# Tuning a nanobody against a DUF192 domain protein

A loop tryptophan was the landmark of this site on a DUF192 domain-containing protein from Limimaricola sp. Around it lay a strand, a second loop and a helix bearing arginines. All structures and binding outcomes here were computed predictions, not measurements.

Target sequence: MGSRVARKPQGGRKRVTRHLAAALAAVLFFCGGAVRADTCSPDRATVQGAFGRAAFHVSVADTPALRRQGLMNVSQMPTMSGMIFLFDPPTHAVFWMHDTLIPLDMLFIDSTGRILRIAANARPMDDTPIDGGEGVRAVVEINGGMSARLGIAPGDLVQHPAFGADAALPCDG

Starting nanobody: QVQLQESGGGLVQAGGSLRLSCAASGSISDVDGMGWYRQAPGKQREFVAISNIGSTNYAGSVKGRFTISRDNAKNTVYLQMNSLEPEDTAVYYCNVVRDMTYYWGQGTQVTVSA

This is the structural model for those sequences.
């Protein structure tokens, strides 16, 4: 299992001169496609399904204090950004939109990284509980409407280091 | 380790009232919400009411007839059910939200006879 799936950047456009002489090389860097089949990192959650793949930059909520704060009082979030909430052990998750200012999609995910269900377009400031069900190892929150726009569906797989050895989409494979 | 003790269910005639209580104990320092769900035979569990920090929410079918209240010092939630109808017959479950996790009571039967 394990190793190489690995990583690295894209730098924005760099310093310059010789870099652009390798621009062919830099173009080639990019033209190499999704070459560096990205290895996992805690700040990235990649969703794969019939729609293809989408990578989100995520902050991590893995303590009670971070989970309680969540995305409260956030007034906007970049399109491909979100937050991953981690529950160890998996739990019967419930979420809400208390003090949450933007609409969110919530992906409820089991210990293998499989999406169990999606709560789409949760309404800002709505304290009505959203029942995520049993066996939830992680919840990914993204901008409301993004799951429908991208075609993300229950049963799709999420790649993230938190799923460990049980991952359906291993970080090094 | 949240423990929930429900009481107050029973048989009542239509138009009558019941008050349900649910006391939470155990590891409860971080309880965010306390509320009630119900499940009629052959139906899915449905939301009834919740008392969260700063807000109270009701299912449309009970609004105006049911009142939820909460005593935070006792970690107890109450459901005052007035103008009961046979359609309110169900097992009523207390629930507590702590650290984004649901905890459930065993349920108490409410039966409303015509």
């Amino acid at each position: 299992m394990g190793s190489r799936v690995a990583r690295k950047p894209q730098g924005g456009r760099k310093r310059v001169t010789r870099h652009l002489a390798a621009a062919l090389a830099a173009v080639l860097f990019f033209c190499g496609g999704a070459v560096r089949a990205d290895t996992c990192s805690p700040d990235r959650a990649t969703v794969q399904g019939a729609f293809g793949r989408a990578a989100f930059h995520v902050s991590v909520a893995d303590t009670p204090a971070l989970r309680r704060q969540g995305l409260m009082n956030v007034s906007q979030m970049p399109t491909m950004s979100g937050m991953i909430f981690l529950f160890d052990p998996p739990t019967h998750a419930v979420f809400w939109m208390h003090d949450t200012l933007i609409p969110l999609d919530m992906l409820f995910i089991d210990s293998t990284g499989r999406i169990l269900r999606i709560a789409a377009n949760a309404r800002p400031m709505d304290d009505t509980p959203i029942d995520g069900g049993e066996g939830v190892r992680a919840v990914v929150e993204i901008n409301g409407g993004m799951s429908a726009r991208l075609g993300i569906a229950p049963g799709d797989l999420v790649q993230h280091p938190a799923f460990g050895a049980d991952a359906a989409l291993p970080c090094d494979g | 380790q949240v423990q929930l003790q429900e009481s107050g269910g029973g048989l009542v005639q239509a138009g009558g009232s019941l008050r349900l209580s649910c006391a939470a104990s155990g590891s409860i320092s971080d309880v965010d919400g306390m509320g009630w769900y119900r499940q009629a035979p052959g139906k899915q569990r449905e939301f009834v009411a919740i008392s969260n920090i700063g807000s109270t929410n009701y299912a449309g079918s009970v609004k105006g007839r049911f009142t939820i209240s909460r005593d935070n010092a006792k970690n107890t939630v109450y459901l005052q059910m007035n103008s009961l109808e046979p359609e309110d017959t169900a097992v009523y479950y207390c629930n507590v939200v702590r650290d984004m996790t649901y905890y459930w009571g065993q349920g108490t039967q409410v039966t409303v006879s015509a």

Numbering runs sequentially along each chain, not by an antibody scheme. At the start, the binder's CDR2 touched the target's W96 and its D127–P129 loop, while CDR3 ran along the target strand at H92 and V94. Binder residues D32 and D99 formed salt bridges with target R68 and R67, respectively. Each trial made one replacement in the template, meaning the best design so far.

## CDR2 and the CDR3 threonine

Trial 1 was N57K in CDR2, and the predicted result was essentially no change in binding. The asparagine had only grazed target D127 and T128. Lysine rested against D127 without forming a salt bridge, and binder N52 lost its hydrogen bond to the D127 backbone. Placing a positive charge near an aspartate brought no evident benefit, and the template stayed as it was.

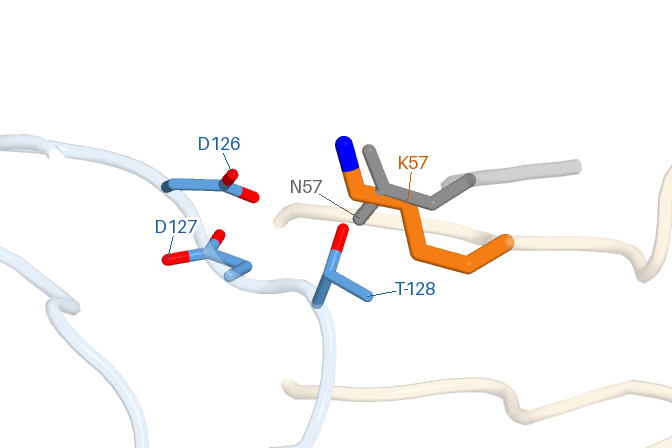
N57K beside target D126, D127 and T128, with the old side chain in gray, the new one in orange and target residues in blue. Throughout, dashed lines are the polar contacts of just the one model drawn; the text counts only contacts that most of the models share.

Carrying T101G in CDR3, the trial 2 design was probably a far weaker binder than the template. Threonine had hydrogen-bonded to target T91, whereas the glycine variant could not be placed on the target with confidence. Losing that bond and loosening the backbone were both plausible causes, and T101 was kept.

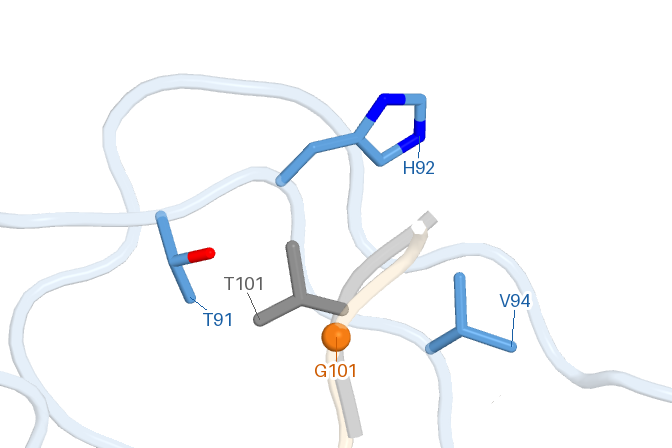
T101G near target T91, H92 and V94.

Following N52W in trial 3, the binder was predicted to hold the target far more tightly. This CDR2 asparagine had packed on target W96 and hydrogen-bonded to the D127 backbone. Tryptophan did both and also reached target P129, presumably because an indole combines a broad nonpolar face with an NH donor.

Elsewhere in the binder, framework F47 settled onto target T128 and P129 and N57 onto D127, although M100 lost touch with target R67. The N52W design became the template.

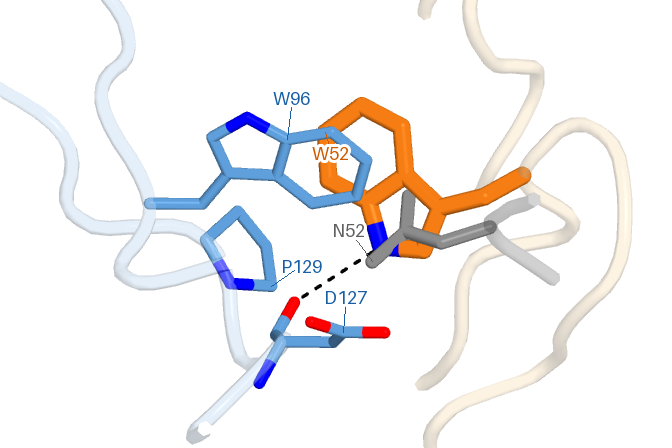
N52W among target W96, D127 and P129.

Trial 4 put G54R into CDR2, with binding expected to stay about the same. Neither glycine nor arginine made a lasting contact with the target, so the new charge apparently had nothing to work on. It was not carried forward.

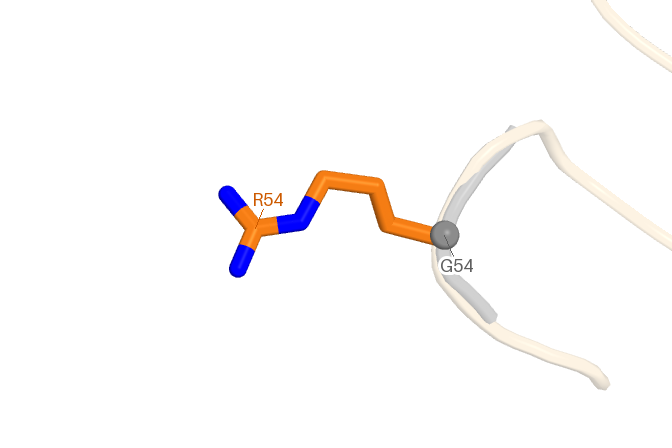
G54R, with no target residue close enough to be drawn.

## CDR3 against the target strand

With Y102R, trial 5 gave a predicted loss of binding. Tyrosine had paired its backbone with that of target H92 and packed against H92, V94 and D131. Arginine kept the pairing and the H92 and V94 packing, and it formed a salt bridge with D131.

Binder M100 regained target R67, but binder N57 slipped off D127, and framework W104 lost both its packing and a hydrogen bond with H92. The salt bridge seemingly could not make up for the missing ring and these losses, so the template was unchanged.

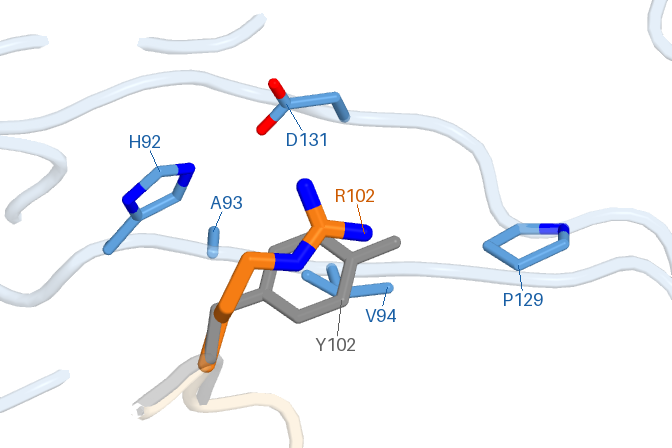
Y102R facing target H92, A93, V94, P129 and D131.

Bearing Y102F, the trial 6 design was likely a stronger binder than the template. Phenylalanine preserved the backbone pairing and the packing on target H92, V94 and D131, while binder framework Y37 gained contact with target P129. The tyrosine hydroxyl had shown no hydrogen bond to the target, so removing it may have spared a polar group from burial. F102 joined W52 in the template.

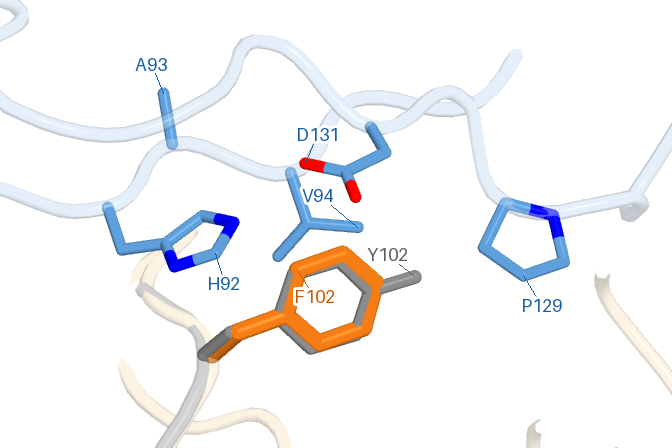
Y102F facing target H92, A93, V94, P129 and D131.

## CDR2 against the target loops

After W52I in trial 7, the binder was expected to grip much less tightly. Isoleucine touched target W96, H98 and D127, but lacked the tryptophan's P129 packing and its hydrogen bond to the D127 backbone.

Binder D32, I50 and V97 closed in on W96, while Y37 left target P129, N57 left T128 and W104 lost its hydrogen bond to H92. Extra packing around W96 appeared to be a poor substitute, and W52 stayed.

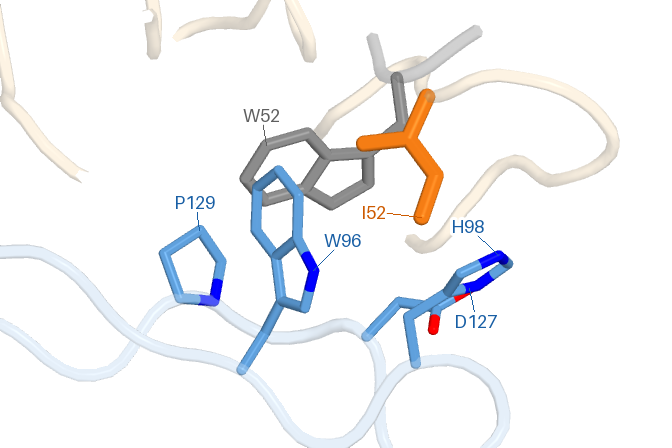
W52I among target W96, H98, D127 and P129.

For N57V in trial 8, the prediction was an improvement in binding. In this template, the asparagine had packed on target D127 and T128 and hydrogen-bonded to T128. Valine gave up the bond but kept the packing.

A compact, β-branched residue may have covered this spot at a lower cost in shed water, though the contacts alone did not explain the gain. The earlier, neutral lysine had been tried before W52 arrived, so it was not a direct comparison. V57 entered the template.

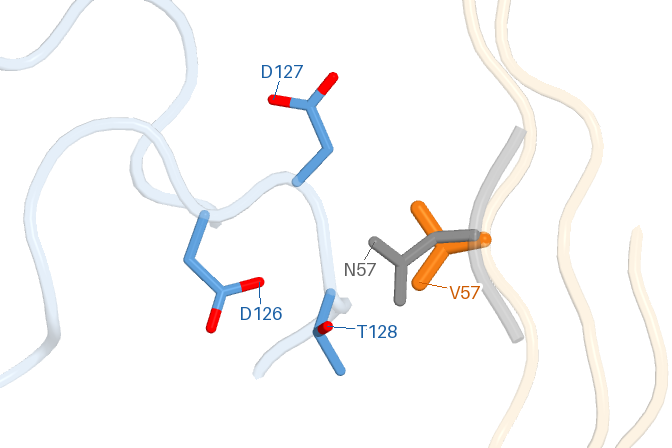
N57V beside target D126, D127 and T128.

## The middle of CDR3

Carrying M100L, the trial 9 design was probably much the same a binder as the template. Methionine had packed on target F87 and F95 and paired its backbone with V94. Leucine did likewise and added target R67 and F85. This aromatic patch seemed to accept either hydrophobic side chain, and M100 was retained.

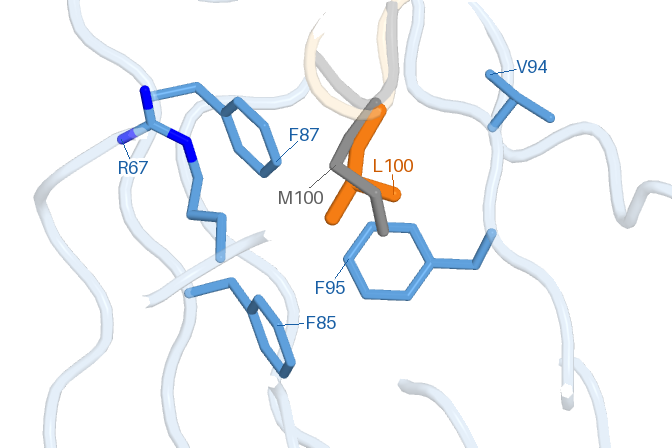
M100L among target R67, F85, F87, V94 and F95.

Following T101E in trial 10, the modelled binding was far weaker. Glutamate still hydrogen-bonded to target T91 and even packed against it, so the contacts did not account for the drop. Together with the glycine result, this suggested that threonine's short, branched, neutral shape mattered beyond its hydrogen bond. T101 remained.

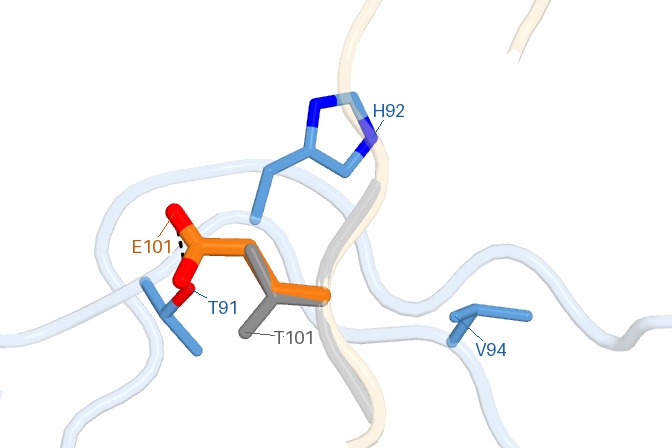
T101E near target T91, H92 and V94.

## CDR2 and the target proline

Trial 11 introduced W52F, and the computed result was a large loss of binding. Phenylalanine packed on target W96 and D127 but missed P129, and it had no donor for the D127 backbone. Binder V97 and M100 picked up W96, while Y37 lost P129. An aromatic ring alone was apparently insufficient, and the replacement was dropped.

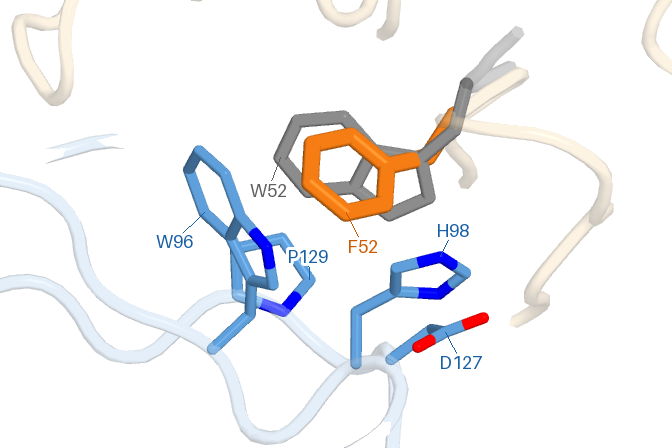
W52F among target W96, H98, D127 and P129.

With I50M in CDR2, the trial 12 design probably bound about as well as the template. Both isoleucine and methionine packed on target P129, and nothing else shifted. Either seemed to give enough nonpolar cover, so I50 stayed.

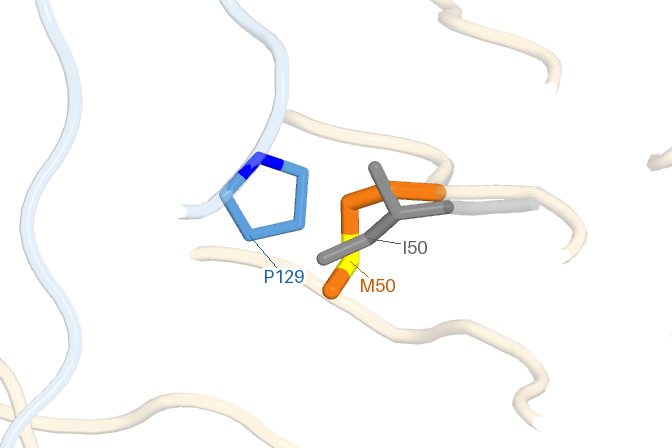
I50M against target P129.

After W52V in trial 13, the binder was predicted to hold on far less tightly. Valine touched target W96 and D127, but the P129 packing and the hydrogen bond to the D127 backbone were gone. Binder D32 and V97 gained W96, and Y37 again lost P129. Of the residues tried here, only tryptophan both reached the proline and made that bond, which probably explained its advantage. It stayed in the template.

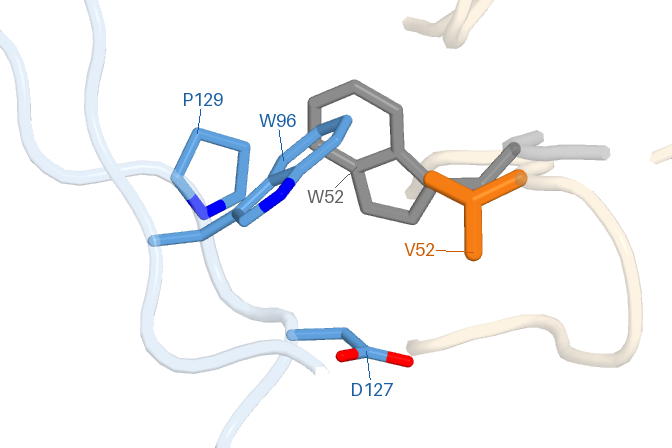
W52V among target W96, D127 and P129.

## CDR3 beside the target aspartate

For F102D in trial 14, the prediction was a steep fall in binding. Aspartate kept the backbone pairing and the packing on target H92 and V94, but put a negative charge close to target D131. Binder Y37 lost target P129, and W104 lost its hydrogen bond to H92. Repulsion probably compounded the loss of the ring, and F102 was kept.

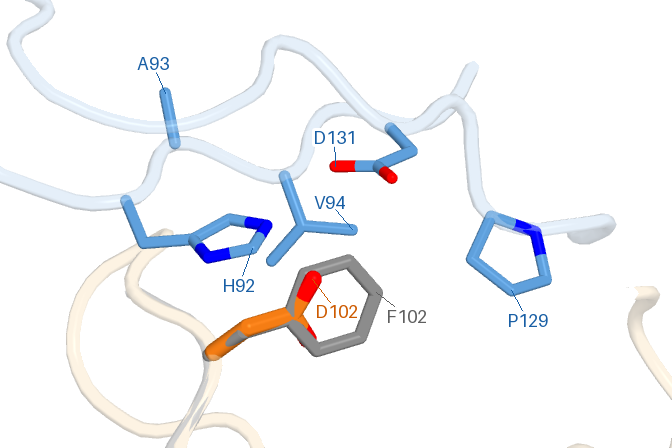
F102D facing target H92, A93, V94, P129 and D131.

Bearing F102W, the trial 15 design was likely a weaker binder than the template. Tryptophan retained the backbone pairing and the contacts with target H92 and V94, but packed on P129 instead of D131. The larger ring may have fitted this space less well, and it was not adopted.

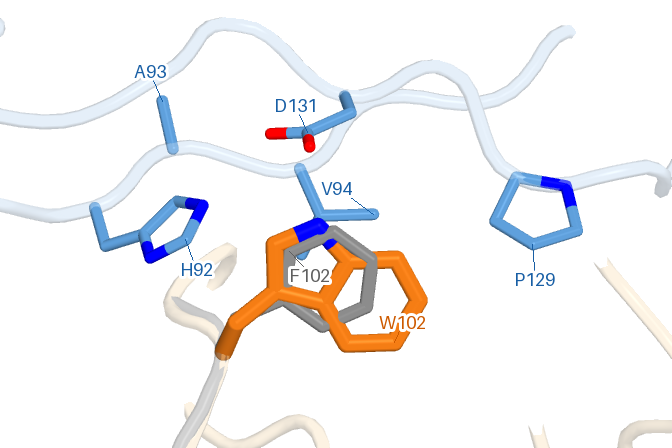
F102W facing target H92, A93, V94, P129 and D131.

## The whole interface

The best design came from trial 8 and carried N52W, Y102F and N57V. Its interface was confidently modelled, and its predicted binding was far better than that of the starting nanobody.

Final nanobody: QVQLQESGGGLVQAGGSLRLSCAASGSISDVDGMGWYRQAPGKQREFVAISWIGSTVYAGSVKGRFTISRDNAKNTVYLQMNSLEPEDTAVYYCNVVRDMTFYWGQGTQVTVSA

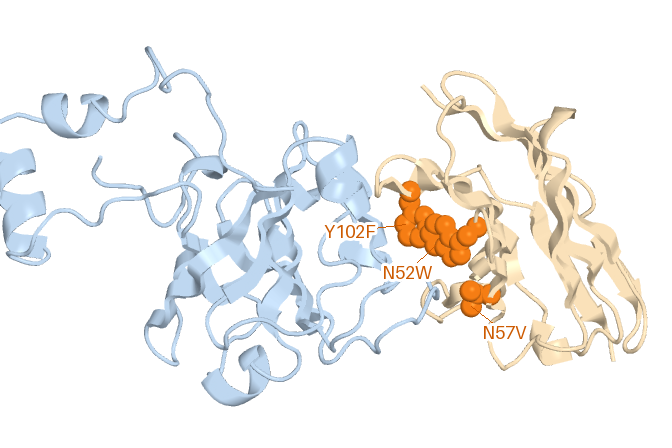
The whole final complex, with the target in pale blue, the binder in pale orange and side chains that differ from the start as orange spheres.

On the CDR2 side, the predictions favored tryptophan at binder position 52, spanning target W96 and P129 and hydrogen-bonding to the D127 backbone. They also favored a compact valine at 57, against target D127 and T128. Binder Y37, F47 and I50 completed the cover around P129, with methionine tolerated at 50.

In CDR3, they favored methionine or leucine at 100 against target F87 and F95, threonine at 101 beside T91, and phenylalanine at 102 against H92, V94 and D131. Backbone pairing from 100 and 102 held the loop along the target strand. The salt bridges from binder D32 and D99 and the W104 contact with target H92 were also part of the final interface, though those residues were never varied.

The predictions argued against smaller side chains at binder position 52, glycine or glutamate at 101, and charge or extra bulk at 102, especially an acid next to target D131. Adding positive charge at 54 or 57 brought no predicted gain.